Designing a nanobody against a DUF4180 domain-containing protein

How do you cover a protein surface where greasy side chains lie among acidic ones? Hydrophobic groups are favorable to bury, but a carboxylate gives up its water reluctantly and needs polar partners in return. That is the problem posed by our target, a DUF4180 domain-containing protein from Eubacteriales.

Here is the target sequence: MQSQIINKIPIVRSLESHITSGPAAMDVIASLRYETGASAVVLYKDCLDESFFRLSSKLAGEVLQKFVNYKMRLAIVGDFSHYTSKPLRDFICESNKGSQVGFWHTEEEALAWLNR

And here is the starting binder, a nanobody: QGQLVESGGGLVQPGGSLRLSCADAGSAFSGSYMAWYRQAPGKERELVARIGPSGSANYADFVKGRFTISRDNAKSTLYLQMNSLKPEDTAMYYCARLTLLSSRRPDYWGQGTRVTVSA

Predicted starting complex, target first:
């Protein structure tokens, strides 16, 4: 079976303003598409407002719906080990089994997951 | 390479208003983050406001609701509505195009429009 090389995937290590809403996420997606033509991205955890990781805020649903709707696969890089919320831990675990959104500790893991 | 041309600056009394415009003759406007910066004599340029391609806006703390950034993608034009102007707002005002992947540093600037706020 022949492996397929995926085009360069943009890596966003920081943003001047955190993603705090669905519209902010939509602007990031639109800008990435325009600048690179990519359909996948690596975002560092710090690009997201911390309320993203509190599921009751509904920010994660809002933001991730934009990524789904605009067909942009997302890998989030960061340290998730300090989160104790069971709903969040379960969501991370189940997301990593799929192909749309993943949570990884390193850029290398994130890129490998996006390229599978 | 685009060209950014600012206009709308001038002399105004404290408490007054001005509307700045920035026309982009280049092809990159509608997909780019855009920003207004300002520079007072002898000081560093500082961010005033930025706006994403779909209109999500962010403001420097000193703006405190006095300024509104907006864009018209059909006209490739960026705006800054400045209300309740103070002498501290006296500066050259610059339009800038930002790239997301370069840590949002401006990749080019206009020549600026001068705003002077004095009694």
């Amino acid at each position: 079976m022949q492996s397929q090389i995926i085009n360069k995937i943009p890596i966003v290590r920081s943003l001047e303003s955190h993603i705090t809403s669905g519209p902010a996420a939509m602007d990031v997606i639109a800008s990435l598409r325009y600048e690179t033509g990519a359909s996948a991205v690596v975002l560092y955890k710090d690009c997201l407002d911390e309320s993203f990781f509190r599921l009751s805020s509904k920010l994660a649903g809002e933001v991730l719906q934009k990524f789904v709707n605009y067909k942009m696969r997302l890998a989030i890089v960061g340290d998730f080990s300090h989160y104790t919320s069971k709903p969040l831990r379960d969501f991370i675990c189940e997301s990593n089994k799929g192909s749309q959104v993943g949570f990884w500790h390193t850029e290398e893991e994130a890129l490998a997951w996006l390229n599978r | 390479q685009g060209q950014l041309v600012e206009s709308g600056g001038g002399l105004v009394q404290p408490g007054g208003s001005l509307r700045l415009s920035c026309a982009d003759a280049g092809s990159a406007f509608s997909g780019s983050y855009m920003a207004w910066y300002r520079q007072a004599p002898g000081k560093e340029r500082e961010l005033v406001a930025r706006i994403g391609p779909s209109g999500s806006a962010n403001y420097a703390d000193f703006v405190k609701g006095r300024f509104t950034i907006s864009r018209d993608n059909a006209k490739s034009t960026l705006y800054l509505q400045m209300n309740s102007l103070k002498p501290e707002d006296t500066a050259m005002y610059y339009c800038a195009r930002l790239t997301l992947l370069s840590s949002r540093r401006p990749d080019y600037w206009g020549q600026g429009t001068r705003v002077t706020v004095s009694a």

Residues are numbered sequentially along each chain, without an antibody numbering scheme. Every substitution is in the binder, in one of its recognition loops, CDR1, CDR2 or CDR3. Each mutant is made from the best design so far and compared with it. The structures and binding outcomes we discuss are all computed, and none has been measured.

1. We begin in CDR3 with R105->K, and predicted affinity is essentially unchanged. The starting design has no reliably modelled position on the target, and the lysine, which keeps the positive charge, finds no lasting partner. We stay with the starting sequence.

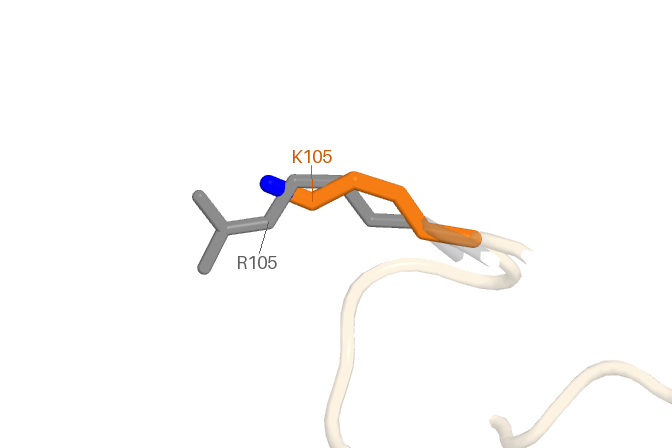
The R105->K substitution, with no target residue near enough to draw; in the close-ups, old side chains are gray, new ones orange and target residues blue. The close-ups each come from a single predicted structure, whose polar contacts are dashed; a bond that most other predictions lack is treated as absent in the text.

2. With S27->I in CDR1, the prediction again stays level. A small hydroxyl side chain becomes a branched hydrocarbon, but the binder's placement is uncertain with either, so we have no contacts to interpret. Serine stays.

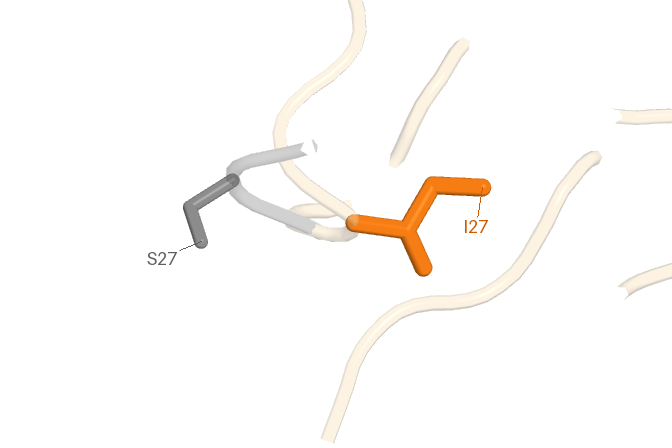
The S27->I substitution, with no target residue within drawing range.

3. Also in CDR1, Y33->N gives a predicted loss. Trading an aromatic ring for a short amide may remove useful packing surface, though without a dependable pose for either design this is a guess. We keep the tyrosine.

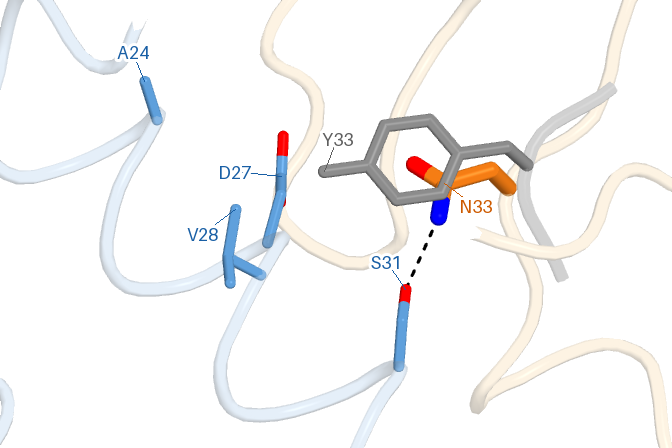
Y33->N beside target residues A24, D27, V28 and S31.

4. The mutant A28->V/G55->K/L101->V changes each of the three loops and is expected to be a weaker binder. It enlarges a CDR1 side chain, adds a charge to CDR2 and shortens a hydrophobic residue in CDR3. The complex is still poorly defined, and we set the combination aside without blaming any one member.

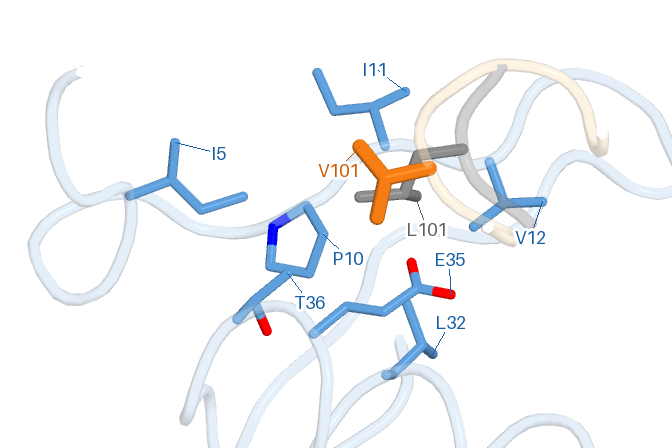
L101->V among target residues including I5, P10, V12, L32 and T36.

5. When we make G52->H in CDR2, predicted affinity decreases. A ring where there was no side chain could crowd its surroundings or restrict the loop, but neither model is certain enough to tell us. The starting sequence remains the best design so far.

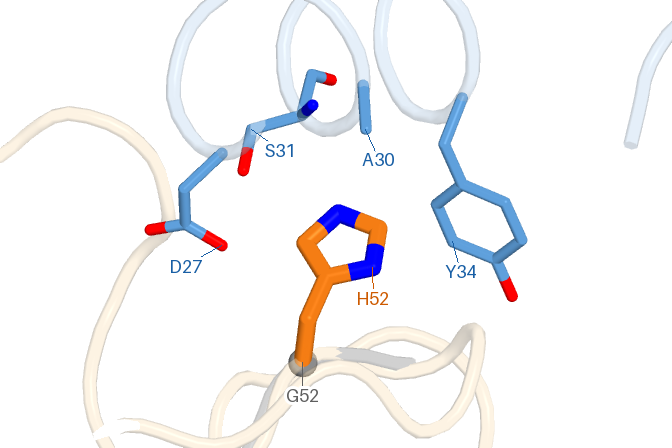
G52->H near target D27, A30, S31 and Y34, with the old binder laid onto the new pose.

6. Back in CDR3, L98->E brings a predicted gain. We go from an uncertain placement to a model with identifiable contacts, including binder N58 against target S17 and binder L100 against target L15. Yet the glutamate itself makes no consistent contact with the target, so its effect may be indirect, perhaps through the shape of the loop. We carry E98 forward.

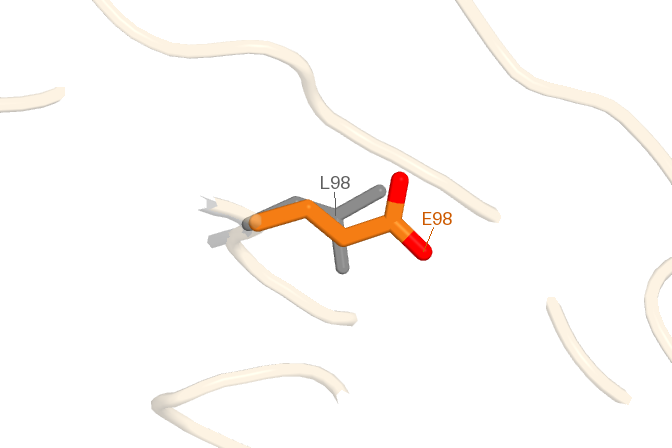
The L98->E substitution, with no target residue close enough to show.

7. Next door, T99->S is expected to make a stronger binder. The threonine rests against target E35, whereas the serine forms a hydrogen bond to it. Both have a hydroxyl, so losing the methyl group plausibly lets that hydroxyl turn toward the carboxylate. Other contacts shift too: binder L101 moves from target P10 to T36, binder R104 meets target L15, and the backbone of binder S27 bonds to target Y34, while the N58 and L100 contacts we just saw disappear. S99 joins E98 in the best design so far.

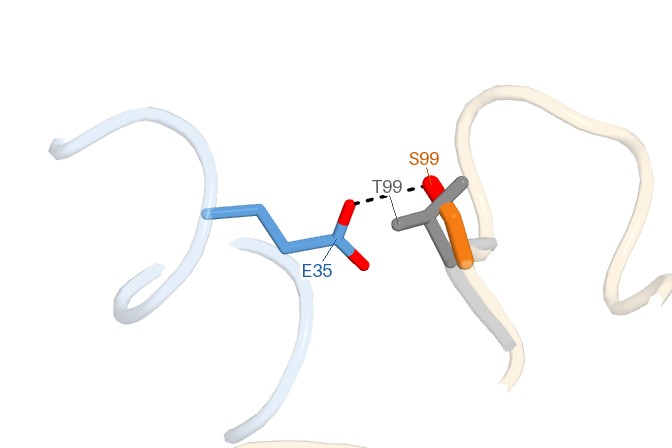
T99->S next to target E35.

8. Now we change CDR3 with S102->L/R104->G/R105->K, and predicted affinity increases greatly. Position 102 goes from having no regular partner to grazing target Q2. R104 lies against target L15 and S17 and bonds to the S17 backbone, while its glycine replacement only brushes L15 and E16. K105 rests on target E16, as the arginine does. These local changes hardly explain the result, but the other loops also rearrange their contacts. The backbone of binder G31 bonds to target S31, binder Y33 settles against target V28, and binder N58 returns to target S17. The bond from binder S27 to target Y34 goes, as does a salt bridge from binder R50 to target E16. Perhaps a reshaped CDR3 lets the whole nanobody seat better. We cannot divide the credit, and all three substitutions are carried forward.

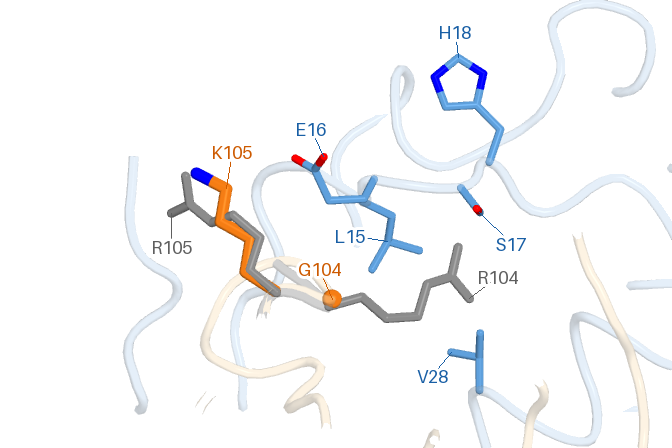
R104->G/R105->K with target L15, E16, S17, H18 and V28.

9. In CDR2, S56->T makes no appreciable difference to predicted binding. Either residue hydrogen-bonds to target D27 through both backbone and side chain. Threonine exchanges packing against target P23 for a bond to its backbone and a contact with target A24. The preserved grip on D27 may be what matters, and we retain serine.

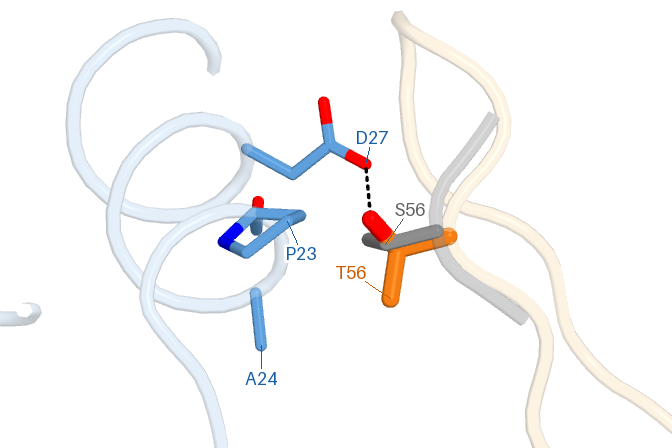
S56->T alongside target P23, A24 and D27.

10. The CDR3 combination S103->I/G104->R/K105->N produces a large predicted loss. S103 hydrogen-bonds to the side chain and backbone of target S14, and its own backbone pairs with that of target E16. Isoleucine gives up this network and leans on target Q2. Neither R104 nor N105 holds on to the target, so the lysine's contact with E16 is gone. Binder G31 also loses target S31, and binder L101 loses target T36, although the binder's R50 salt bridge returns. The missing serine network is a plausible cause, but this mutant alone cannot separate the substitutions. None is kept.

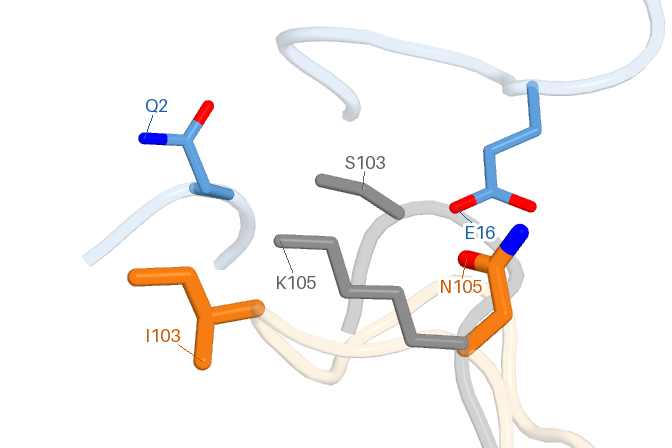
S103->I/K105->N with target Q2 and E16, the old binder superimposed on the new pose.

11. With G52->Y in CDR2, we get what is expected to be a much weaker binder. Glycine only skims target D27, while tyrosine lies against it and hydrogen-bonds to target S17. But look at the neighbors: binder R50 loses its own bond to S17, and binder Y33 loses both its packing and its hydrogen bond at target V28. Together with the histidine result, this suggests that a bulky residue here displaces more useful interactions than it makes. Glycine stays.

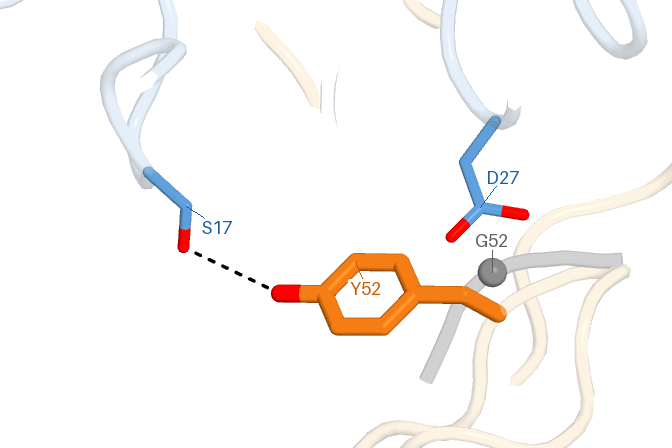
G52->Y with target S17 and D27.

12. Here is S103->I on its own, and predicted affinity decreases sharply. The isoleucine touches target M1, L15 and E16, but the hydrogen bonds to S14 and E16 vanish. Binder G31, Y33 and L101 lose contacts with target S31, V28 and T36, respectively. New contacts from binder R50, N58 and L100 to target E16, S17 and L15 evidently do not compensate. So this substitution is sufficient for a large predicted loss, probably because a branched hydrocarbon cannot satisfy the polar groups of the target loop. We keep S103.

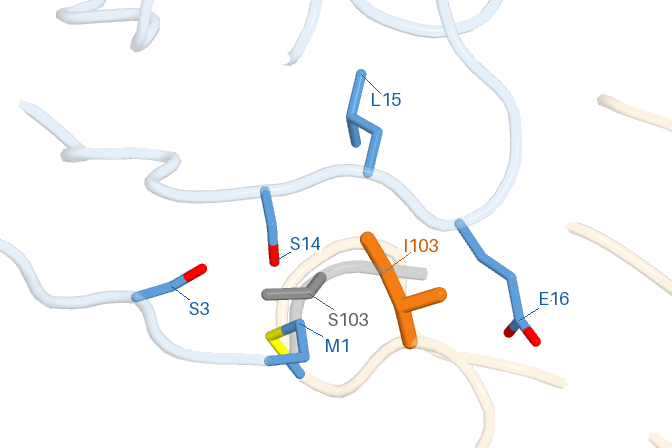
S103->I amid target M1, S3, S14, L15 and E16.

13. The CDR1 substitution A28->S is predicted to be about neutral. Alanine and serine both sit against target Y34, and the added hydroxyl gains no hydrogen bond to the target. Either small residue seems to serve, and the best design so far keeps alanine.

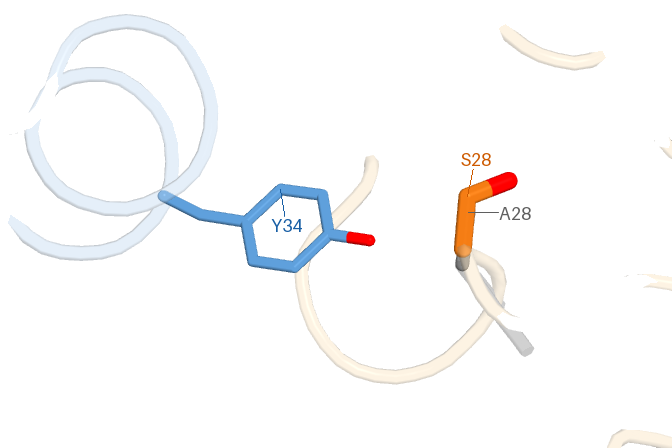
A28->S beside target Y34.

14. For L101->T in CDR3, the outcome is a predicted loss. Leucine presses against target T36 while its backbone bonds to target S3. The shorter, more polar threonine makes only glancing contact with target E35 and T36, and binder Y33 loses its bond to the backbone of target V28. Leucine's hydrophobic reach may help hold the loop in place, and we leave it there.

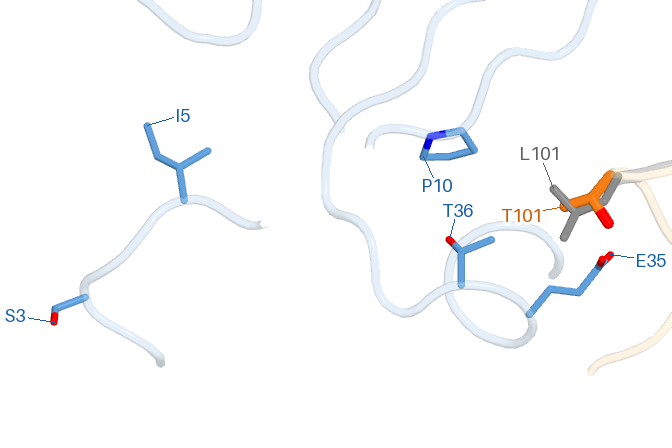
L101->T surrounded by target S3, I5, P10, E35 and T36.

15. In CDR2, P53->V leaves predicted affinity roughly where it is. Proline lies against target D27 and S31, whereas valine just reaches D27 and A30. Binder Y33 again loses its bond to target V28, which suggests that this bond alone does not explain the previous result. The thinner contacts carry no clear cost, but with no gain we retain proline.

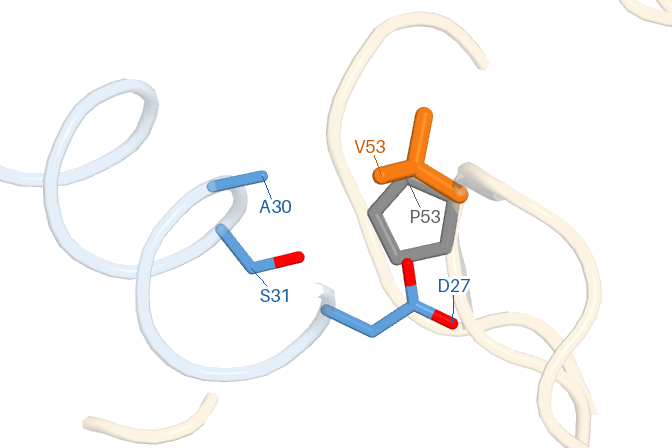
P53->V near target D27, A30 and S31.

16. The CDR2 mutant R50->S is expected to be a weaker binder. Arginine hydrogen-bonds to target S17, which serine scarcely reaches. Serine can donate a hydrogen bond too, so length is a likely issue, and losing a positive charge near an acidic surface may add to it. R50 stays.

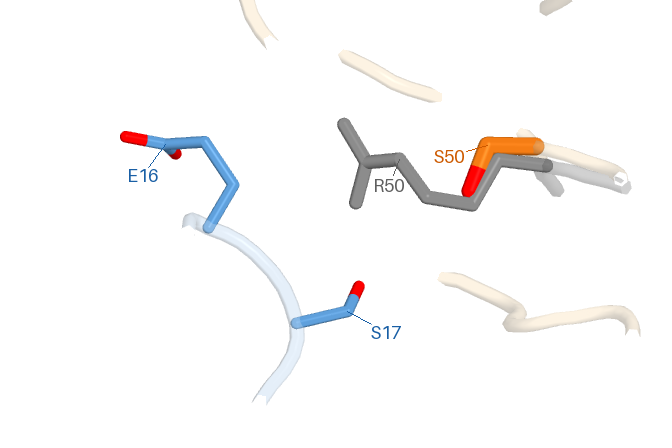
R50->S with target E16 and S17.

17. Across CDR2 and CDR3, R50->I/G55->K/L100->V gives a large predicted loss. I50 cannot make arginine's hydrogen bond to target S17, and K55, like the glycine, merely grazes target D27. L100 fits against V28, S31 and L32 on the target helix; valine keeps L32 and the backbone bond to target E35, but trades the others for target L15. Binder G31, L101 and S103 also lose contacts with target S31, T36 and S14, respectively. The previous mutant makes position 50 a suspect, and poorer packing at 100 may contribute, but their shares are unknown. We keep none of these substitutions.

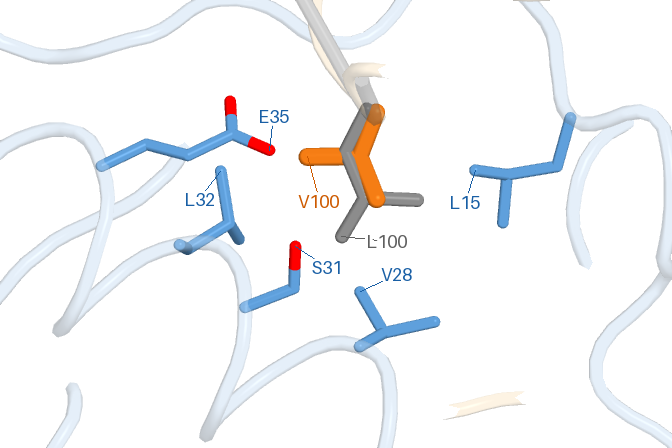
L100->V among target L15, V28, S31, L32 and E35.

The best design overall is therefore mutant 8, which carries L98->E/T99->S/S102->L/R104->G/R105->K, all in CDR3. It has a confidently modelled interface and is expected to be a much stronger binder than the starting nanobody.

Here is its sequence: QGQLVESGGGLVQPGGSLRLSCADAGSAFSGSYMAWYRQAPGKERELVARIGPSGSANYADFVKGRFTISRDNAKSTLYLQMNSLKPEDTAMYYCARESLLLSGKPDYWGQGTRVTVSA

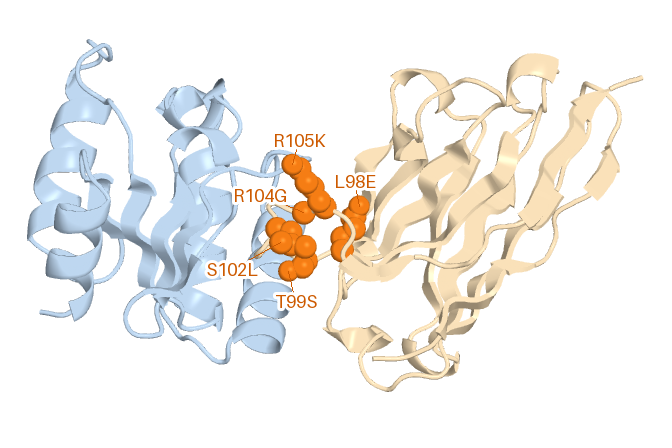
The whole final complex, with the target pale blue, the binder pale orange and the side chains that differ from the start shown as orange spheres.

So what does this target want from a binder? At its polar groups, the predictions favor small side chains with hydroxyls, supported by backbone hydrogen bonds. Binder S54 and S56 engage target D27, binder S99 engages target E35, and binder S103 fastens onto the target loop at S14 and E16. Threonine does about as well at 56, but serine is preferred at 99. To reach target S17, the models favor the long arginine at binder position 50.

Alongside these polar contacts, the predictions favor larger hydrophobic side chains: binder Y33 and L100 over the target helix around V28 and S31, and binder L101 against target T36. Alanine or serine at binder position 28 suits target Y34. Elsewhere in the binder, glutamate at 98 is favored despite having no steady partner, and L102, G104 and K105 are supported as a set.

What the predictions discourage is a bulky ring at binder position 52, a short polar replacement for Y33, R50 or L101, and isoleucine in place of S103. In these models, a new contact is a poor bargain when it disturbs the hydrogen bonds and packing already in place.